Interviewer: How does the starting design sit on its target, a thioredoxin family protein from Thermoprotei?

Target: MELMCKPKRLIVVTASYDPLRRKVMRVVNKVASERGLEVEVREEDWVFLVRHGEKDELGGAPIPQVFVECEDGTIRHALTRIPLDERGKPDPQAAERAIASALSG

Starting binder: GEEDNLSPEERERVERMREYNRKYYKFVHKYIREHLSADDADDDDVVHKFVNKNEKEIKERFLEYMAAQ

Predicted structure:
């Protein structure tokens, strides 16, 4: 068993009509730049979400979602949505920590 | 890429997810524009807060919309 998943890229599954896309992309681009990772955006990739994504209680899947792809092809879920802080504001640093955790495995 | 080799069950799950997600997120996009000013609808922080804080209400309105079609 390979104990390491060496991260290669961050994958964002989203759509042109996804209202949360821009905020997630800023977080993803920042982490990728800091870590030397590629970024791939998958537009309306429902196959990917069926196979790898978190699902909601109604049979869909929230977008955007962020994943780590390792060099061996392993996919790890990293983030579904930027959380809100206790004051109800988006918390991009919490999102960065979630992505960092998925990068570490 | 590589050829997508879907089983019949997997194809059906993909089709259901496609229909649900496209309809839901287009509904959310419209809902934002109906409830926020143009300036607020262009503010990523305001939009993010609005969607997350109102998700239950938005889902309820979406289900009503779907039932009326």
């Amino acid at each position: 068993m390979e104990l390491m998943c060496k991260p290669k890229r961050l994958i964002v599954v989203t759509a042109s009509y996804d209202p949360l896309r821009r905020k997630v992309m800023r977080v993803v681009n920042k982490v990728a730049s800091e870590r030397g990772l590629e970024v791939e955006v998958r537009e309306e990739d429902w196959v990917f979400l069926v196979r790898h994504g978190e699902k909601d209680e109604l049979g869909g899947a929230p977008i955007p979602q962020v994943f780590v792809e390792c060099e061996d092809g392993t996919i790890r879920h990293a983030l579904t949505r930027i959380p809100l802080d206790e004051r109800g504001k988006p918390d991009p640093q919490a999102a960065e920590r979630a992505i960092a955790s998925a990068l570490s495995g | 890429g590589e050829e997508d080799n879907l089983s019949p069950e997997e194809r059906e799950r993909v089709e259901r997810m496609r229909e649900y997600n496209r309809k839901y997120y287009k509904f959310v996009h419209k809902y934002i524009r109906e409830h926020l000013s143009a300036d607020d609808a262009d503010d990523d922080d305001v939009v993010h807060k609005f969607v997350n804080k109102n998700e239950k209400e938005i889902k309820e309105r979406f289900l009503e919309y779907m039932a009326a079609q």

Designer: The minibinder's first helix lies along target Trp46, Val50 and the loop around Gly60. Its third meets target Pro19, Leu20, Lys23 and Ile82. The structures are computed, so every binding effect is a prediction rather than a measurement.

Interviewer: In round one, would p.Asn21Trp bind better or worse?

Designer: Far worse, by prediction. Binder Asn21 hydrogen-bonds to the backbone of target Ala61. Tryptophan touches more of that loop but loses the bond, and its bulk probably unsettles neighbouring contacts.

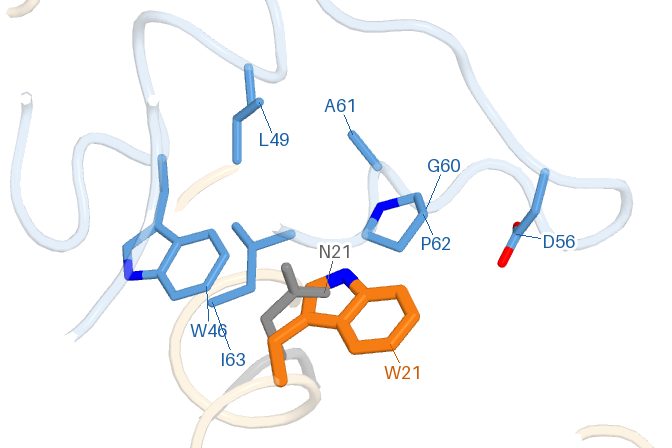
p.Asn21Trp, old side chain gray and new orange, with target Trp46, Gly60, Ala61 and Pro62 in blue. In every panel, a dashed line is a polar contact in that particular model; the discussion ignores those that don't recur across predictions.

Interviewer: Would p.His48Tyr tighten or loosen the grip?

Designer: Tighten it, the prediction says. Like histidine, tyrosine rests against target Leu20, Lys23, Ile82 and Pro90 and bonds to Ile82's backbone. It also reaches target Val24, suggesting it fills this largely hydrophobic pocket better. This becomes the parent sequence.

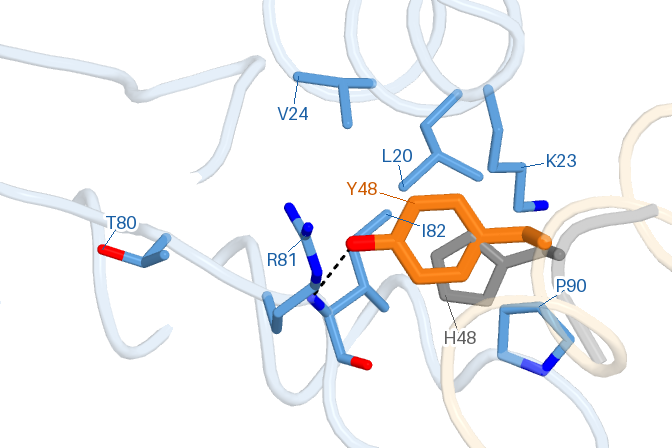
p.His48Tyr among target Leu20, Lys23, Val24, Ile82 and Pro90.

Interviewer: Does p.Glu10Asp with p.Tyr20Leu bind less or more avidly than the parent sequence?

Designer: About equally, as modelled, so neither is kept. The shorter aspartate loses the salt bridge to target Arg51, while leucine stays against target Leu58 and trades Gly60 for Gly59.

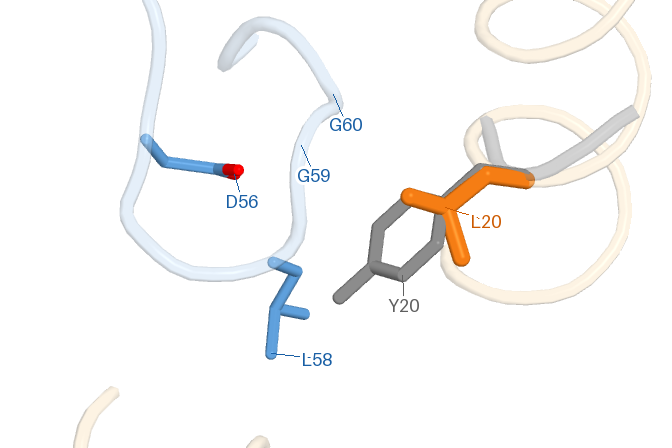
p.Tyr20Leu beside target Leu58, Gly59 and Gly60.

Interviewer: Is p.Tyr48Ala a gain-of-affinity replacement?

Designer: No, predicted affinity falls sharply. Alanine retains only target Pro90, giving up the other pocket contacts and the Ile82 bond. A methyl group apparently leaves too much space empty.

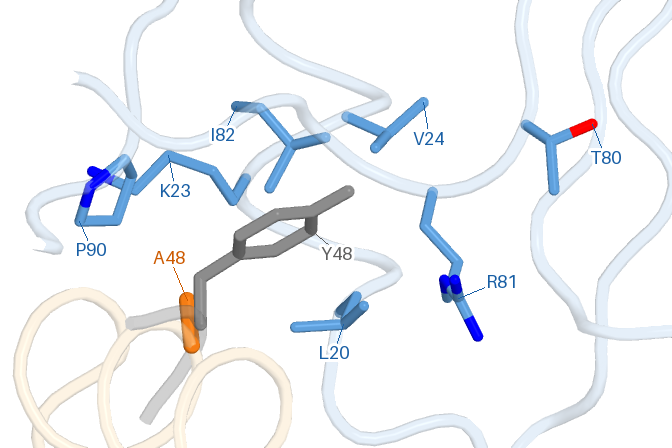
p.Tyr48Ala with target Leu20, Lys23, Val24, Ile82 and Pro90.

Interviewer: How do p.Asp44Ser and p.Val47Ala together alter recognition?

Designer: Predicted recognition is essentially unchanged, and the parent sequence stays. Serine exchanges salt bridges to target Arg22 and Arg26 for a hydrogen bond to target Lys23, and alanine lets go of target Pro19. The lost contacts seem dispensable or compensated.

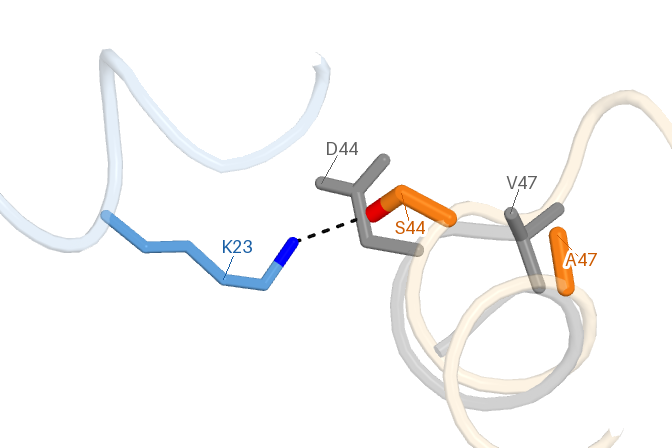
p.Asp44Ser and p.Val47Ala with target Lys23, the old binder overlaid on the new pose.

Interviewer: Estimate whether p.Glu10Gln with p.Asn52Arg improves, impairs or maintains binding.

Designer: It is predicted to impair it. Glutamine forfeits the salt bridge to target Arg51. Arginine keeps the bond to target Ile82's backbone but brings positive charge near target Arg81. Either could contribute, and both are dropped.

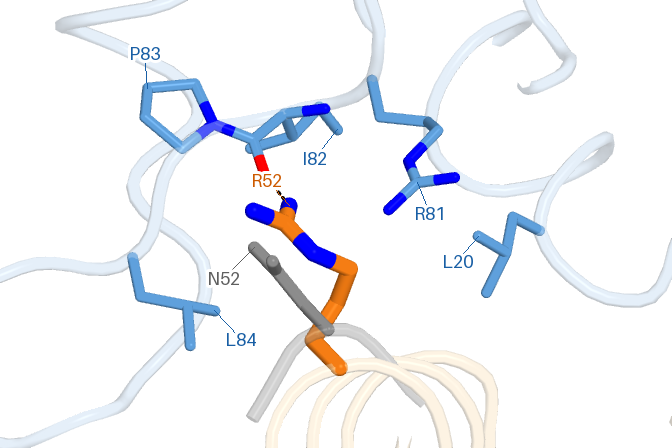
p.Asn52Arg near target Arg81, Ile82 and Leu84.

Interviewer: Would p.Tyr25Lys bind better or worse?

Designer: Far worse, in the model. Lysine still touches target Tyr17 and Ile63, bonds to Ile63's backbone and even gains a salt bridge to target Asp18. That apparently cannot replace tyrosine's broad ring and its hydrogen bond to target Arg81.

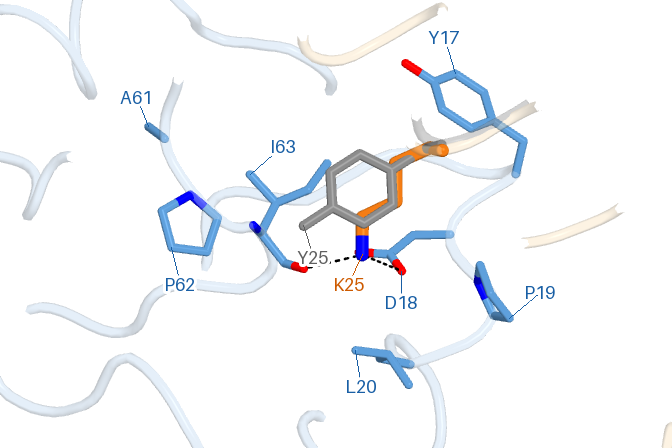
p.Tyr25Lys with target Tyr17, Asp18 and Ile63.

Interviewer: Would p.Tyr20Val with p.His29Asn tighten or loosen the grip?

Designer: The predicted grip tightens. Compact valine adds target Gly59 to tyrosine's contacts with Leu58 and Gly60. Asparagine bonds to target Tyr17's backbone and touches Pro19, where histidine had no lasting contact. Either may help, and both enter the parent sequence.

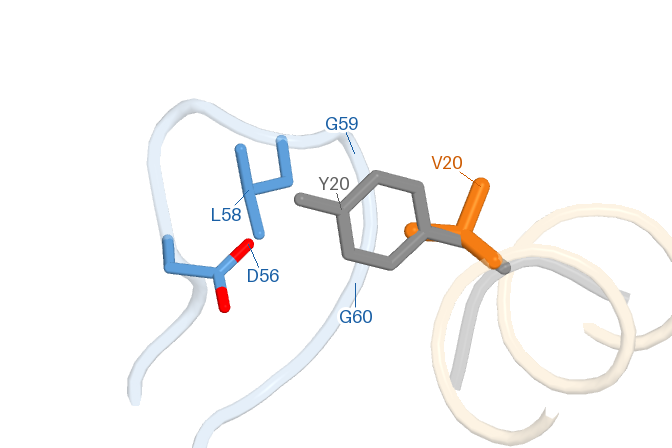
p.Tyr20Val against target Leu58, Gly59 and Gly60.

Interviewer: Does p.Pro8Gly with p.Asn52Arg bind less or more avidly?

Designer: About equally, by prediction, so neither stays. Binder position 8 makes no stable contact either way. Arginine preserves asparagine's contacts with target Ile82 and Leu84 while leaning on the like-charged target Arg81.

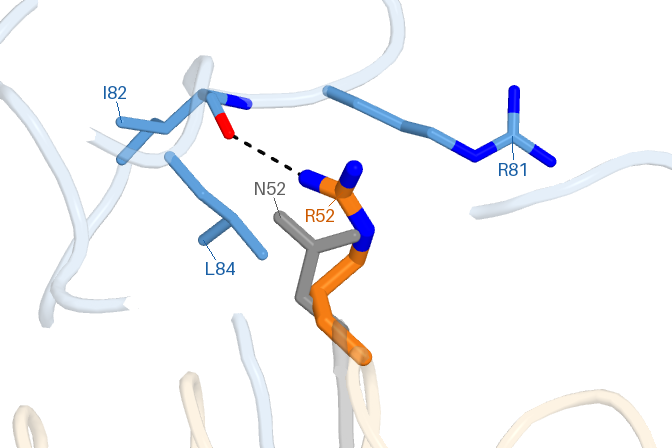
p.Asn52Arg beside target Arg81, Ile82 and Leu84.

Interviewer: Is p.Asn52Arg alone a gain-of-affinity replacement?

Designer: No, computed affinity is about the same. The bond to target Ile82 survives, and added packing on target Arg81 may offset repulsion. Asparagine stays.

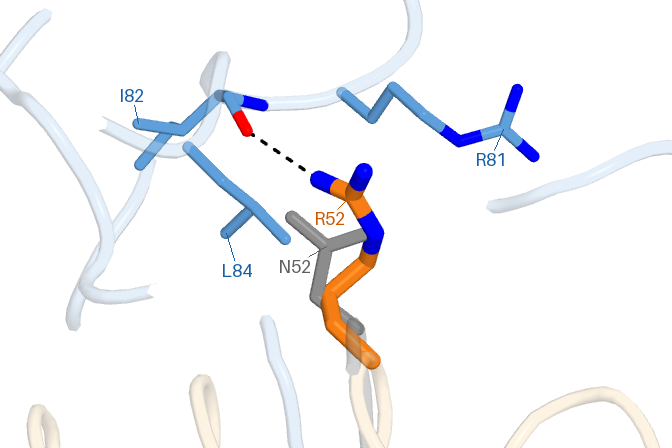
p.Asn52Arg alone, with target Arg81, Ile82 and Leu84.

Interviewer: How do p.Val14Trp and p.Asn21Tyr alter recognition?

Designer: Predicted recognition worsens. Tryptophan keeps target Trp46 and Val47 but loses Val50. Tyrosine bonds to target Asp56 and Gly60 instead of Ala61. Bulk at binder position 21 again looks unwelcome, though the pairing prevents assigning blame. Neither is kept.

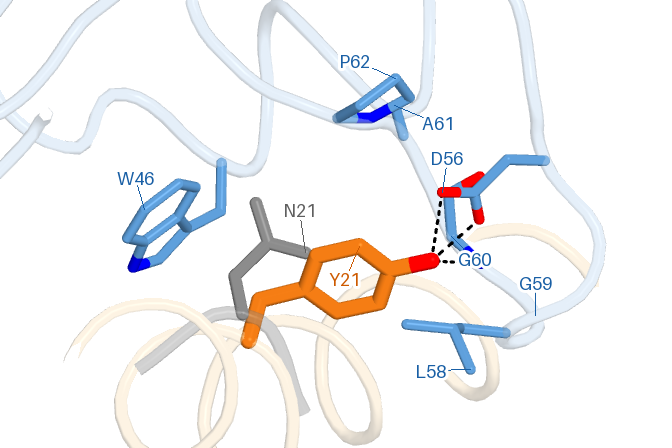
p.Asn21Tyr with target Trp46, Asp56, Gly60 and Ala61.

Interviewer: Does p.Arg22Pro improve, impair or maintain binding?

Designer: It likely maintains it, as modelled, and is not adopted. Proline loses the salt bridge to target Glu44, keeps target Tyr17 and adds Trp46. Proline usually strains a helix, and the contacts don't explain why it is tolerated.

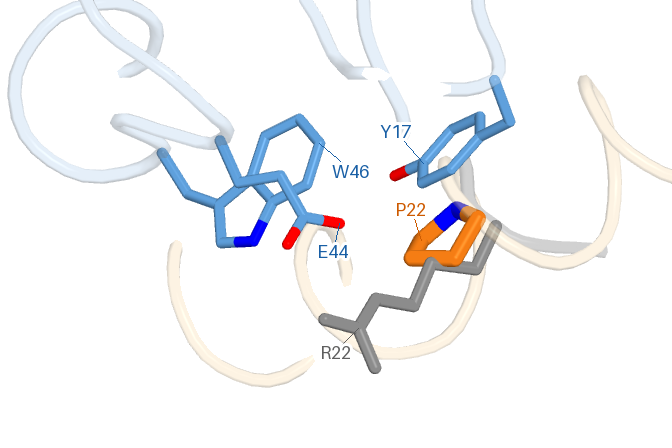
p.Arg22Pro near target Tyr17, Glu44 and Trp46.

Interviewer: Would p.Met17Lys with p.Val20Trp bind better or worse?

Designer: Worse, by prediction, so both go. Methionine spreads over target Trp46, Leu49, Val50, Lys55, Gly60 and Ala61. Lysine retains only Val50 and Gly60, adding a bond to Gly59's backbone, while tryptophan loses valine's Gly59 contact. Lost hydrophobic packing is a plausible cause, but neither replacement is isolated.

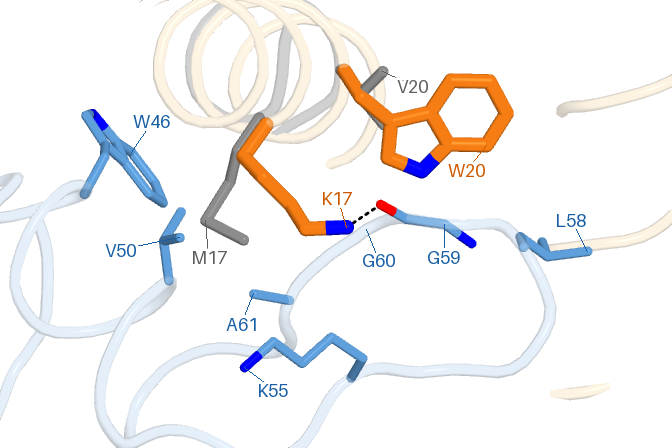
p.Met17Lys and p.Val20Trp with target Trp46, Val50, Leu58 and Gly60.

Interviewer: Would p.Glu3Phe with p.Arg13Glu tighten or loosen the grip?

Designer: Neither, the prediction suggests, and the parent sequence stands. Binder position 3 only grazes target Val47 either way. Glutamate at 13 keeps target Val50 and removes a positive charge near target Lys55.

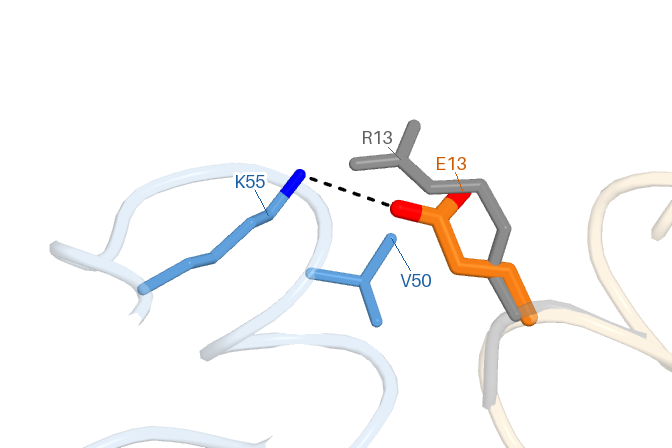
p.Arg13Glu beside target Val50 and Lys55.

Interviewer: Does p.Arg13Glu alone bind less or more avidly?

Designer: About equally, as computed. Contact with target Val50 persists, and the repulsion from target Lys55 apparently costs little. Arginine stays.

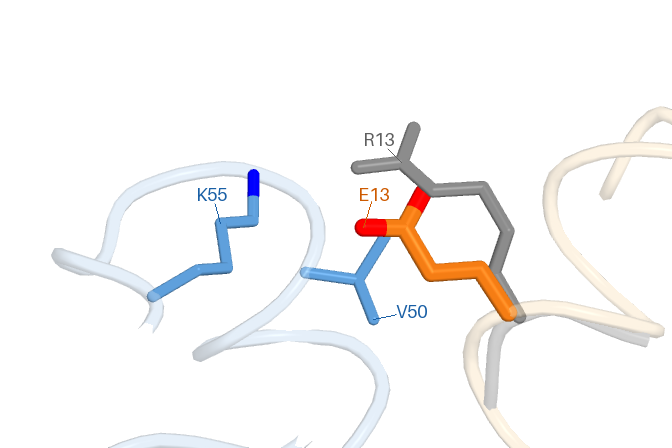
p.Arg13Glu alone, with target Val50 and Lys55.

Interviewer: Is p.Leu63Val a gain-of-affinity replacement?

Designer: No, predicted affinity hardly moves, so leucine remains. The shorter valine just brushes target Leu58, which other binder residues probably cover well enough.

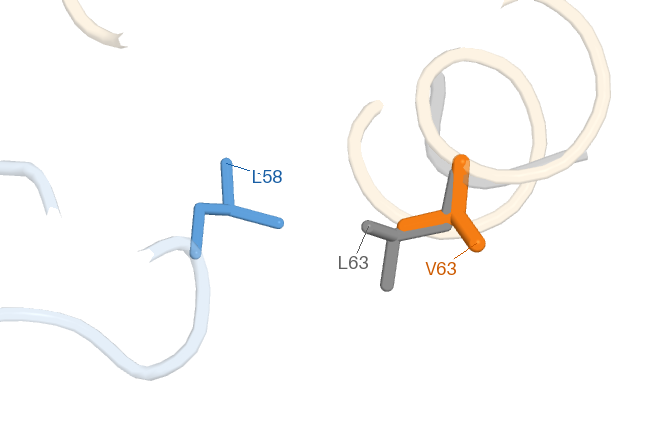
p.Leu63Val next to target Leu58.

Interviewer: How does p.Arg22Lys alter recognition?

Designer: Modelled recognition is unchanged, and arginine stays. Like proline, lysine keeps target Tyr17 and loses the bridge to target Glu44, so that bridge seems to matter little.

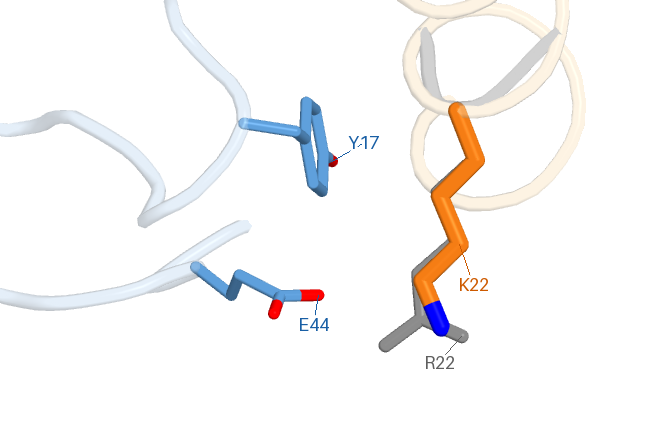
p.Arg22Lys with target Tyr17 and Glu44.

Interviewer: Does p.Val46Ala with p.Phe50Leu improve, impair or maintain binding?

Designer: It is expected to maintain it. Both side chains shrink, but neither binder position holds the target before or after. They are not carried forward.

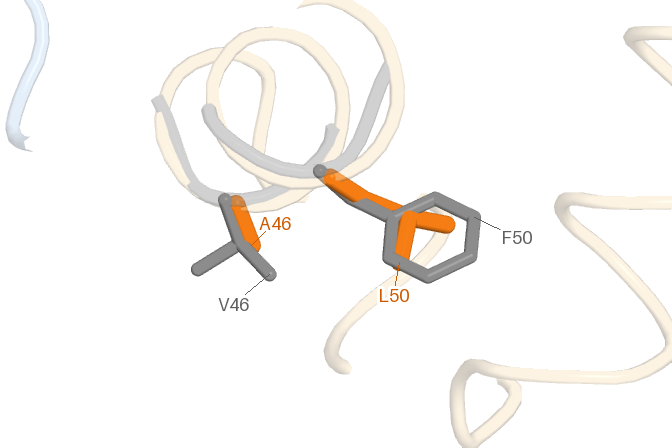
p.Val46Ala and p.Phe50Leu, with no target residue near enough to draw.

Interviewer: Would p.Glu10Gln with p.Arg13Glu bind better or worse?

Designer: About the same, by prediction, so neither is adopted. Glutamine loses the salt bridge to target Arg51 while glutamate gains one to target Lys55, possibly an even trade.

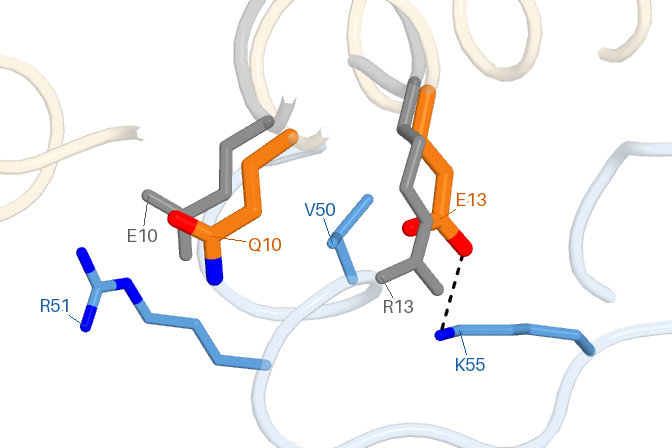
p.Glu10Gln and p.Arg13Glu with target Val50, Arg51 and Lys55.

Interviewer: Which design comes out best?

Designer: The one carrying p.Tyr20Val, p.His29Asn and p.His48Tyr. It is predicted to bind far better than the start, with a confidently modelled interface.

Final binder: GEEDNLSPEERERVERMREVNRKYYKFVNKYIREHLSADDADDDDVVYKFVNKNEKEIKERFLEYMAAQ

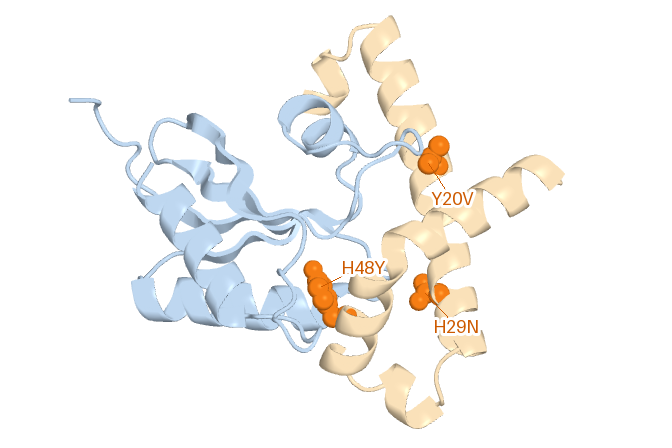
The final complex, target pale blue and binder pale orange, with side chains that differ from the start as orange spheres.

Interviewer: What does this target want from a binder?

Designer: The predictions favor tyrosine at binder position 48, filling the pocket by target Leu20, Val24 and Ile82, and tyrosine at 25, against target Tyr17 and Ile63. At binder position 21 they favor a small hydrogen-bonding side chain, asparagine, for target Ala61's backbone. Evidence from paired replacements also supports binder Val20 with Asn29, and retaining hydrophobic Val14 and Met17 by target Trp46 and Val50.

Avoid emptying the pocket at binder position 48, putting lysine at 25 or crowding 21 with a large ring. Adjusting peripheral charges offers little predicted gain, so prioritise well-fitted packing and hydrogen bonds to the target's backbone.